# Editing a helical minibinder against a PadR family regulator

We start with a 64-residue minibinder whose two helices lie against a largely helical surface of a PadR family transcriptional regulator from Staphylococcaceae.

Target sequence: MNTINTNKYIMLGLLSQSPKTGYEIKQMIDVNFDYYWKIGYNQIYPYLKQLVEDDYATKENKESVKGPNQIIYSITNNGLNKYIEWLKEDIKTIPTFKNEVLVKLNFGSSTDISSNINLINHFKETVLMRLESIKNIKENVNSKWDNHPNKIYWNLVLNYGISISEAELVWCNESIDILETNE

Starting design: MTEKEIRELEDKLFFLFLYEQKQAVRAALNKDHGYSPEAVKERFKLINKRNDEMFDEIQKLRKQ

Predicted structure:
Amino acid sequence: MNTINTNKYIMLGLLSQSPKTGYEIKQMIDVNFDYYWKIGYNQIYPYLKQLVEDDYATKENKESVKGPNQIIYSITNNGLNKYIEWLKEDIKTIPTFKNEVLVKLNFGSSTDISSNINLINHFKETVLMRLESIKNIKENVNSKWDNHPNKIYWNLVLNYGISISEAELVWCNESIDILETNE
Amino acid sequence: MTEKEIRELEDKLFFLFLYEQKQAVRAALNKDHGYSPEAVKERFKLINKRNDEMFDEIQKLRKQ
Repeated sequence: MNTINTNKYIMLGLLSQSPKTGYEIKQMIDVNFDYYWKIGYNQIYPYLKQLVEDDYATKENKESVKGPNQIIYSITNNGLNKYIEWLKEDIKTIPTFKNEVLVKLNFGSSTDISSNINLINHFKETVLMRLESIKNIKENVNSKWDNHPNKIYWNLVLNYGISISEAELVWCNESIDILETNE
Repeated sequence: MTEKEIRELEDKLFFLFLYEQKQAVRAALNKDHGYSPEAVKERFKLINKRNDEMFDEIQKLRKQ
């Protein structure tokens, strides 16, 4: 399957929890998948339209007495079955990874050592904040959600984020040491 | 309230928790908002306290 299908399945996964507006879906994607998956604002409503056209979701206008009408999306049985089938499918592609720090370091000889050290130090600061955030989320998950069926799976995703962040910190420190030795 | 409705409230609380954390990190990365990376930990303590209080209120609904 392709990346367009993944975006639609993410939306079906969110709708499998409860009916939602397009705005709620946008906010949840921005928060829940921030560091490993992104869907552009302009893509969300076209994908929801496709899900409705394919009978994987329905939409309903919710009339409002005092505000703008809202469109609420709900998953169908067809959508749920397709979503569960997708969850079981093998992933056949190598995940893409983008890191602008690595791109700039690939051309690092075009500037100076101190500029490259500064680049890595700023990256290190962002990694430290991400690691602290993920650790705080993990503590929340483990302290409150004892009987939630997703607890183990949330921990797997959080553990991945911690492992990657810790490896990035090791790389930052080693790279700065190398560069400082060659100043 | 049904168990399903209580679960939906719990899911919304978890979303709010994640949202508040993300906003705190974004503010720390943007120096113009007066946050620093070190201040992020203190902001998390405040977010955690509010989350704990709201989570406890939701659990009372299961005891009805």

The binder's first helix sets Phe14, Phe15, Phe17 and Leu18 against target Met28, Val31, Ile137 and Trp145. Its second follows the target from Met129 to Lys144. All structures and binding effects here are predictions from modelled interfaces, with nothing measured. Each variant is compared with the template, meaning the best design so far, and every edit is to the binder.

## Leu18 to Asn, Lys41 to Ala

Leu18 sits against target Val31 and Ile137, and Lys41 against target Glu132. Predicted affinity is lower. Asn18 only grazes its neighbors, and Ala41 has no stable contact. A polar amide probably suits that greasy patch poorly, though losing the lysine may also matter.

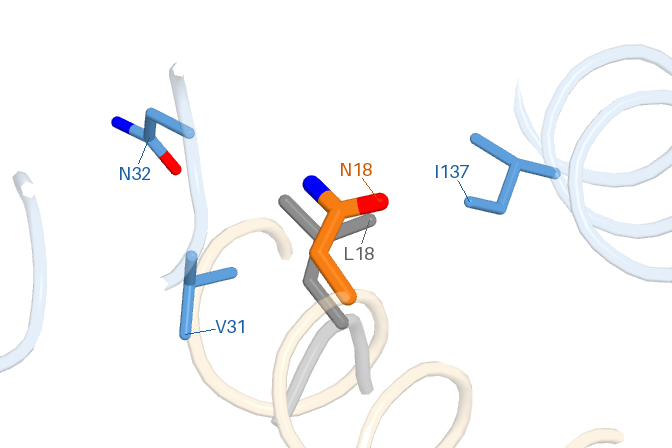
Leu18 to Asn beside target Val31, Asn32 and Ile137, with the old side chain gray, the new one orange and target residues blue. Only one of the repeated predictions is pictured each time, with dashes for its possible hydrogen bonds; the text counts only contacts that most of the models share.

## Tyr19 to Val, Asp52 to Thr

Tyr19 touches target Val31, while Asp52 forms a salt bridge with target Lys144. The pair is predicted to be neutral. Valine still reaches Val31, and threonine hydrogen-bonds to Lys144, so both partners stay engaged.

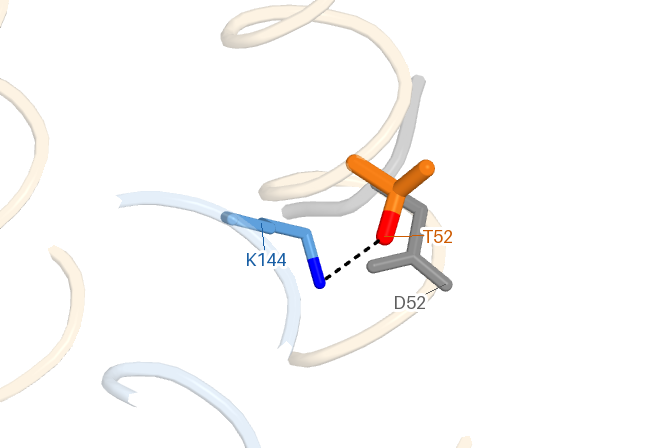
Asp52 to Thr beside target Lys144.

## Gln21 to Phe, Leu29 to Val

Gln21 hydrogen-bonds to target Ser133 and Asn136, and Leu29 rests on target Thr126 and Met129. This variant comes out behind in the prediction, with no reliable placement on the target. Phenylalanine cannot make those hydrogen bonds and valine has less reach, so either could be responsible.

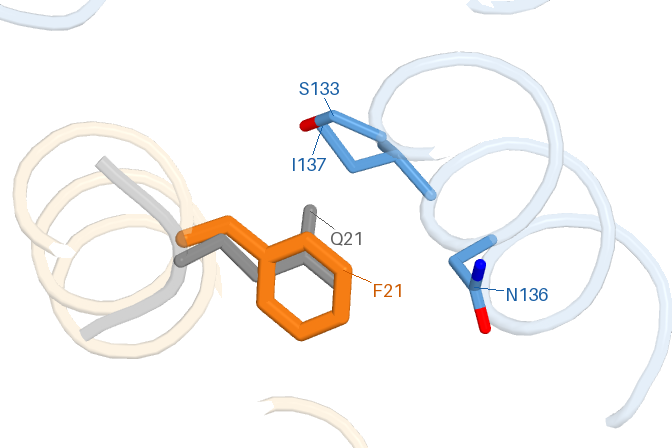
Gln21 to Phe with target Ser133, Asn136 and Ile137.

## Glu10 to Arg, Phe17 to Pro

Glu10 lies against target Trp145, and Phe17 covers target Ile137 and Asn140. Predicted affinity is far lower, and the binding pose is uncertain. Proline lacks the backbone NH a helix needs and is the likelier cause, although the charge reversal is not tested separately.

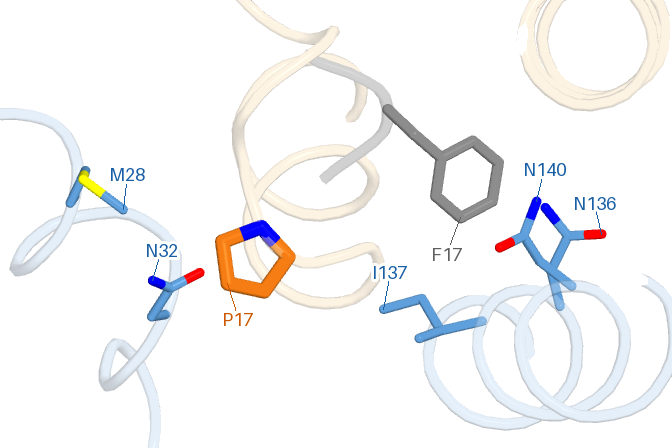
Phe17 to Pro, laid onto the template's pose, with target Met28, Asn32, Asn136, Ile137 and Asn140.

## Phe17 to Met, Pro37 to Gln

Phe17 again starts on target Ile137 and Asn140, and Pro37 touches target Met129. These edits are predicted to be tolerated, without gain. Methionine keeps the ring's partners, suggesting that a flexible hydrophobe can serve here. Gln37 merely brushes target Leu128.

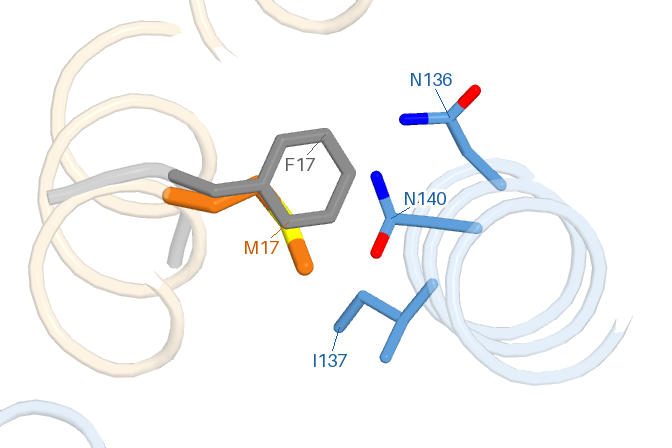
Phe17 to Met with target Asn136, Ile137 and Asn140.

## Ile6 to Leu, Phe55 to Trp

Ile6 has no lasting target contact, whereas Phe55 leans on target Lys144. The combination is predicted to be beneficial and becomes the template. Leu6 stays out of the interface, while Trp55 spans both Lys144 and target Trp145. The larger ring plausibly explains the gain, though the edits come together.

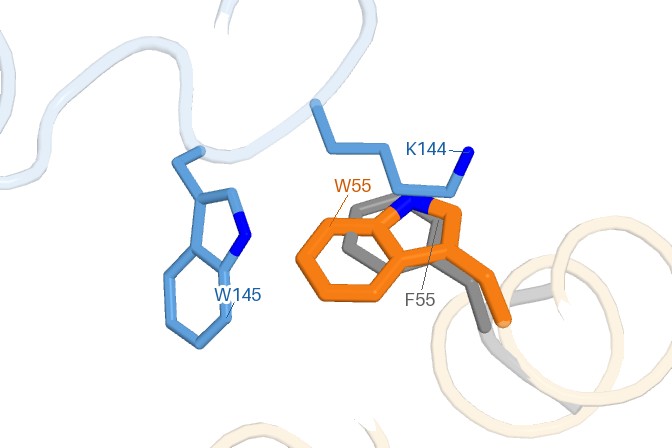
Phe55 to Trp beside target Lys144 and Trp145.

## Arg7 to Gln, Lys41 to Glu

In this template, Arg7 contacts target Trp145 and Lys41 contacts target Glu132. The prediction puts the variant far behind. Gln7 only skims target His148, and Glu41 has no settled partner. Both edits remove positive charge, and placing an acid near Glu132 may add repulsion.

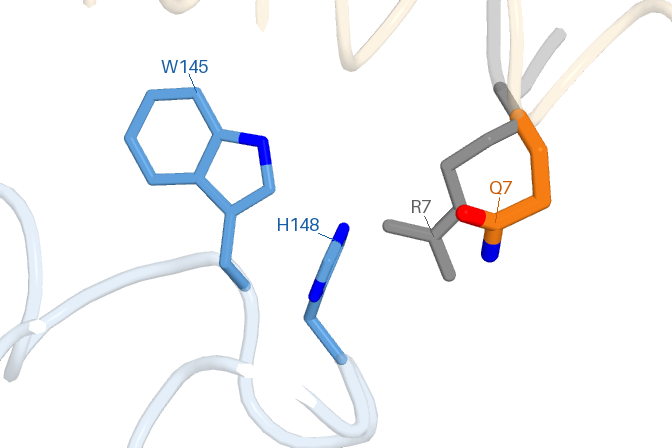
Arg7 to Gln with target Trp145 and His148.

## Phe15 to Val, Asn51 to Tyr

Phe15 meets target Gln27, Met28 and Val31, and Asn51 hydrogen-bonds to target Asn140. Predicted affinity is about the same. Val15 loses Val31, while Tyr51 trades the hydrogen bond for packing against Asn140 and target Lys144. The effects may be small or may cancel.

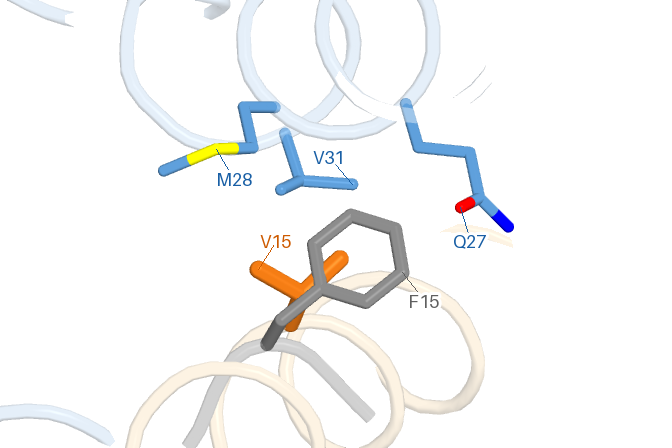
Phe15 to Val with target Gln27, Met28 and Val31.

## Phe14 to Leu, Gln21 to Asn, Asn51 to Leu

Phe14 rests on target Val141 and Trp145. Gln21 hydrogen-bonds to target Ser133 and Asn136, and Asn51 to target Asn140. Predicted affinity is higher, and all three edits carry forward.

Leu14 lies against target Trp145 and Trp154. Asn21 keeps the bond to Asn136 and touches target Ile137. Leu51 covers target Asn140, Lys144 and Trp145, while binder Asn48 picks up a hydrogen bond to Asn140. Better nonpolar packing with the amides still paired is a plausible reason, but no single edit can take the credit.

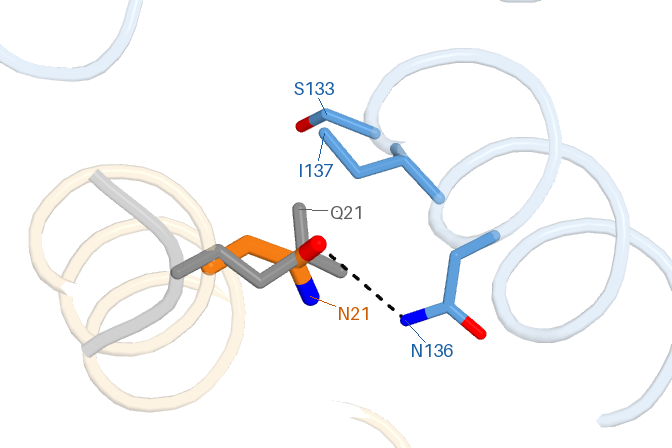
Gln21 to Asn with target Ser133, Asn136 and Ile137.

## Ala28 to Leu, Trp55 to Met

Ala28 touches target Met129, and Trp55 spans target Lys144 and Trp145. The pair is predicted to be deleterious. Leu28 finds no new partner, and Met55 loses Trp145, which fits the idea that a broad ring is useful here.

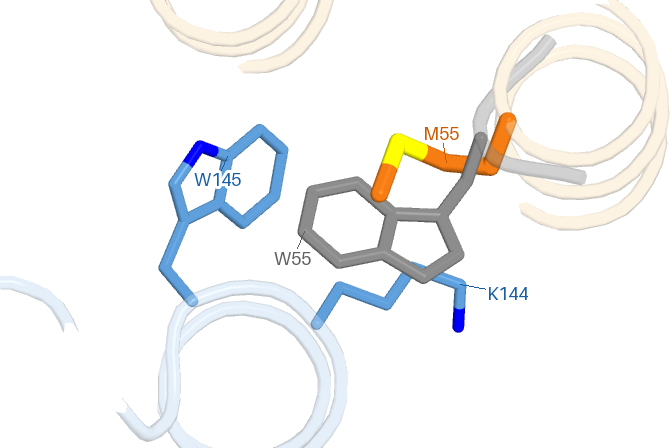
Trp55 to Met beside target Lys144 and Trp145.

## Leu14 to Phe, Phe44 to Leu

Leu14 contacts target Trp145 and Trp154, while Phe44 lies along target Glu132, Ser133 and Asn136. The variant comes out level in the prediction. Phe14 adds target Val141 and Leu44 gives up Ser133, so the overall coverage may change little.

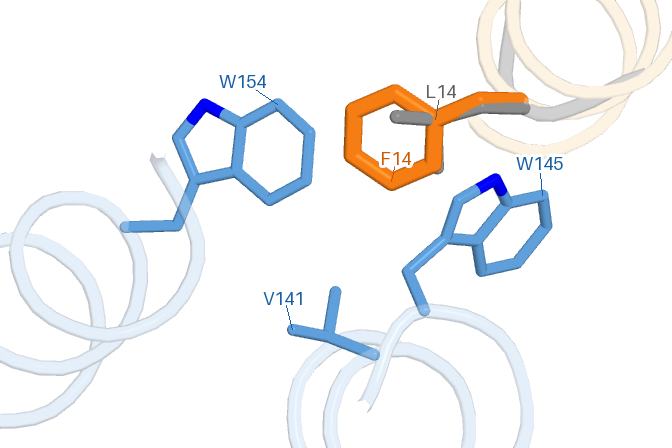
Leu14 to Phe with target Val141, Trp145 and Trp154.

## Ala28 to Thr, Tyr35 to Arg

Both Ala28 and the loop residue Tyr35 touch target Met129. The prediction is essentially unchanged. Thr28 keeps that contact, while Arg35 makes only glancing ones, apparently too light to add anything.

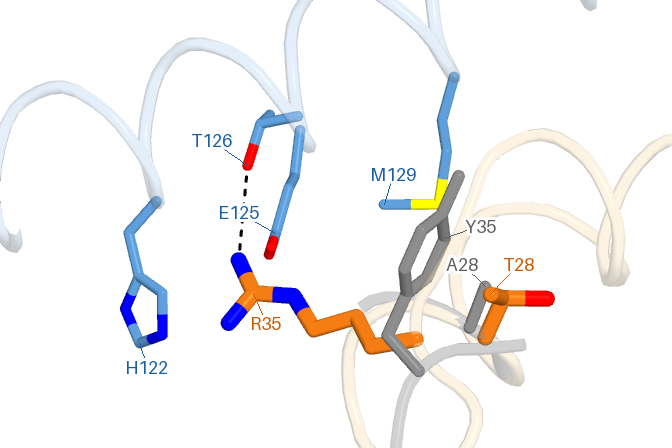
Tyr35 to Arg and Ala28 to Thr with target His122, Glu125, Thr126 and Met129.

## Phe15 to Leu, Arg26 to His

Phe15 sits on target Gln27, Met28 and Val31, and Arg26 forms a salt bridge with target Asp30. Together the edits are predicted to be neutral. Leu15 loses Val31 and His26 loses the bridge, suggesting that neither contact is essential.

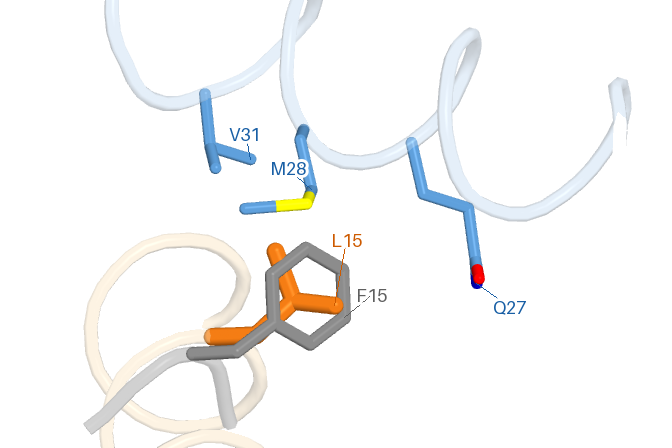
Phe15 to Leu with target Gln27, Met28 and Val31.

## Leu13 to Ala, Pro37 to Leu

Leu13 touches target Trp145, while Pro37 has no persistent contact in this template. The variant is predicted to be advantageous and becomes the new template. Ala13 gives up its contact, but Leu37 settles against target Leu128, Met129 and Glu132. That added packing is the likely source, since glutamine hardly engaged this patch, though the alanine may contribute.

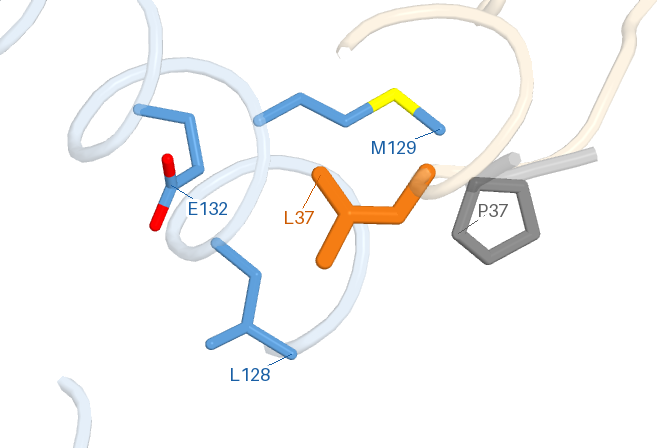
Pro37 to Leu with target Leu128, Met129 and Glu132.

## Leu14 to Phe, Asp32 to Met

Leu14 lies against target Trp145 and Trp154, and Asp32 sits in the loop without a regular target partner. Predicted affinity is lower. Phe14 again adds target Val141, and Met32 stays unengaged. The contacts do not explain the drop, and Phe14 was tolerated in an earlier pairing.

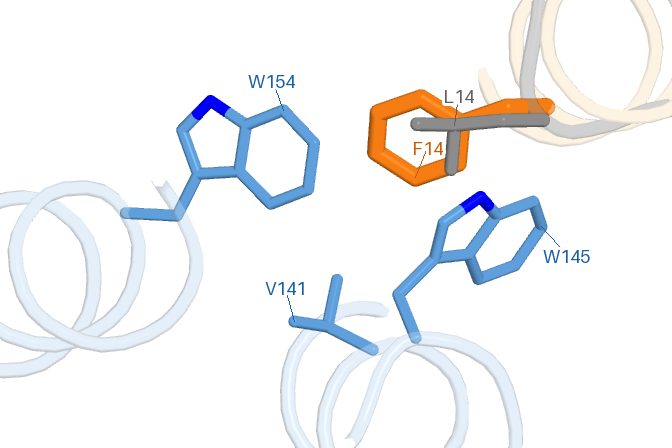
Leu14 to Phe with target Val141, Trp145 and Trp154.

## Phe17 to Leu, Leu18 to Val, Asp32 to Met

Phe17 covers target Ile137 and Asn140, Leu18 bridges target Val31 and Ile137, and Asp32 is outside the interface. The set is predicted to be severely damaging. Leu17 and Val18 keep their partners and Met32 gains none, but binder Leu51 loses target Trp145. Shrinking adjacent central residues may loosen the fit, and valine favors helices less than leucine does. Met32, present in the previous variant too, could also be costly.

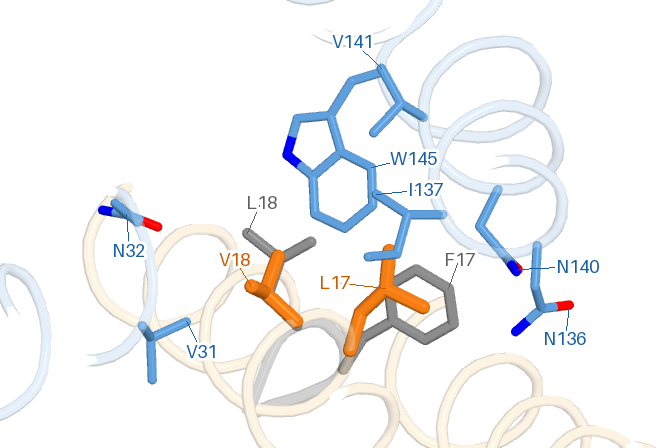
Phe17 to Leu and Leu18 to Val with target Val31, Asn32, Asn136, Ile137, Asn140, Val141 and Trp145.

## Phe15 to Leu, Phe44 to Leu, Leu51 to Pro

Phe15 touches target Gln27 and Met28, Phe44 target Glu132, Ser133 and Asn136, and Leu51 target Asn140, Lys144 and Trp145. Predicted affinity falls sharply. Leu15 loses Gln27, Leu44 loses Ser133, and Pro51 retains only Lys144. Binder Trp55 also slips off Trp145. Each new leucine appeared in a neutral variant, so proline distorting the second helix is the leading suspect.

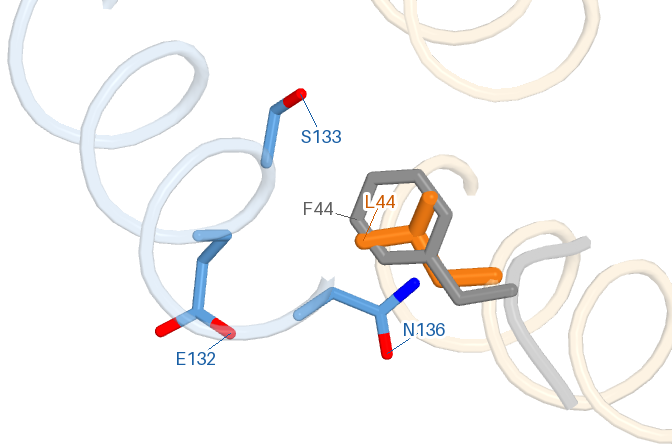
Phe44 to Leu with target Glu132, Ser133 and Asn136.

## Ala13 to Trp, Ser36 to Trp

Ala13 has no consistent target contact, and Ser36 just grazes target Met129. This pair comes out behind in the prediction. Trp13 scarcely reaches target Trp145. Trp36 spreads over target His122, Glu125, Thr126 and Met129, but binder Ala28 and Leu37 both lose Met129, so the ring may displace useful packing.

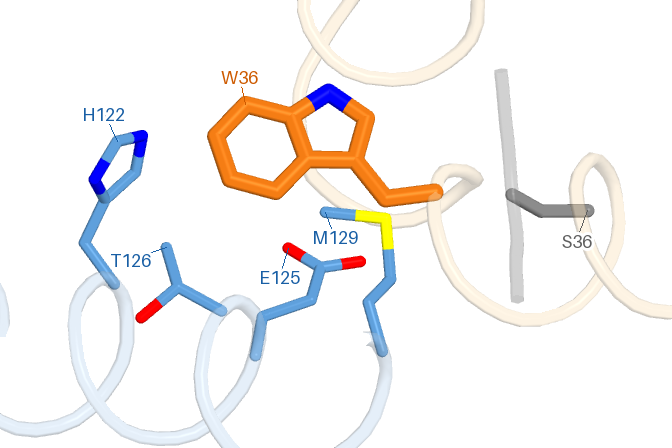
Ser36 to Trp with target His122, Glu125, Thr126 and Met129.

## The final design and what the target wants

The best design carries Ile6 to Leu, Leu13 to Ala, Phe14 to Leu, Gln21 to Asn, Pro37 to Leu, Asn51 to Leu and Phe55 to Trp. Its predicted affinity is far higher than the starting design's, and its interface is modelled with confidence.

Final design: MTEKELRELEDKALFLFLYENKQAVRAALNKDHGYSLEAVKERFKLINKRLDEMWDEIQKLRKQ

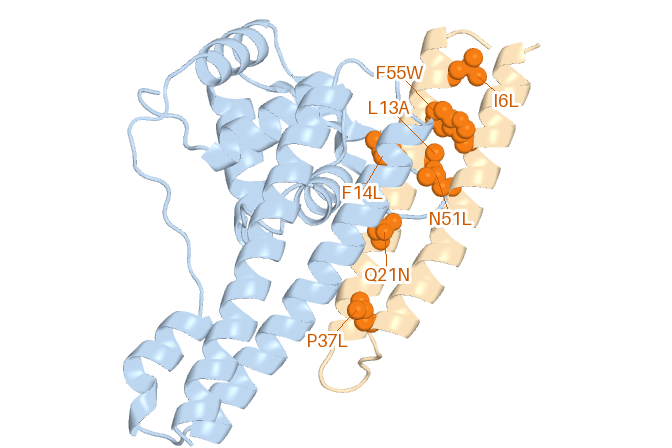
The whole final complex, with the target pale blue, the binder pale orange and side chains that differ from the start as orange spheres.

The predictions favor substantial hydrophobes at the center: Phe17, or possibly methionine, and Leu18 over target Ile137 and Val31. They favor Leu14, Leu51 and the broad ring of Trp55 around target Trp145, with Leu29 and Leu37 around target Met129. Between these patches, small amides at binder positions 21 and 48 pair with target Asn136 and Asn140, and Lys41 appears worth keeping near target Glu132.

Binder positions 15, 19, 26, 44 and 52 look more forgiving. The predictions argue against proline within the interface helices, smaller or polar residues at 18, an acid at 41, and bulk that displaces existing packing. Because the edits came in groups, each of these single-position preferences remains an inference.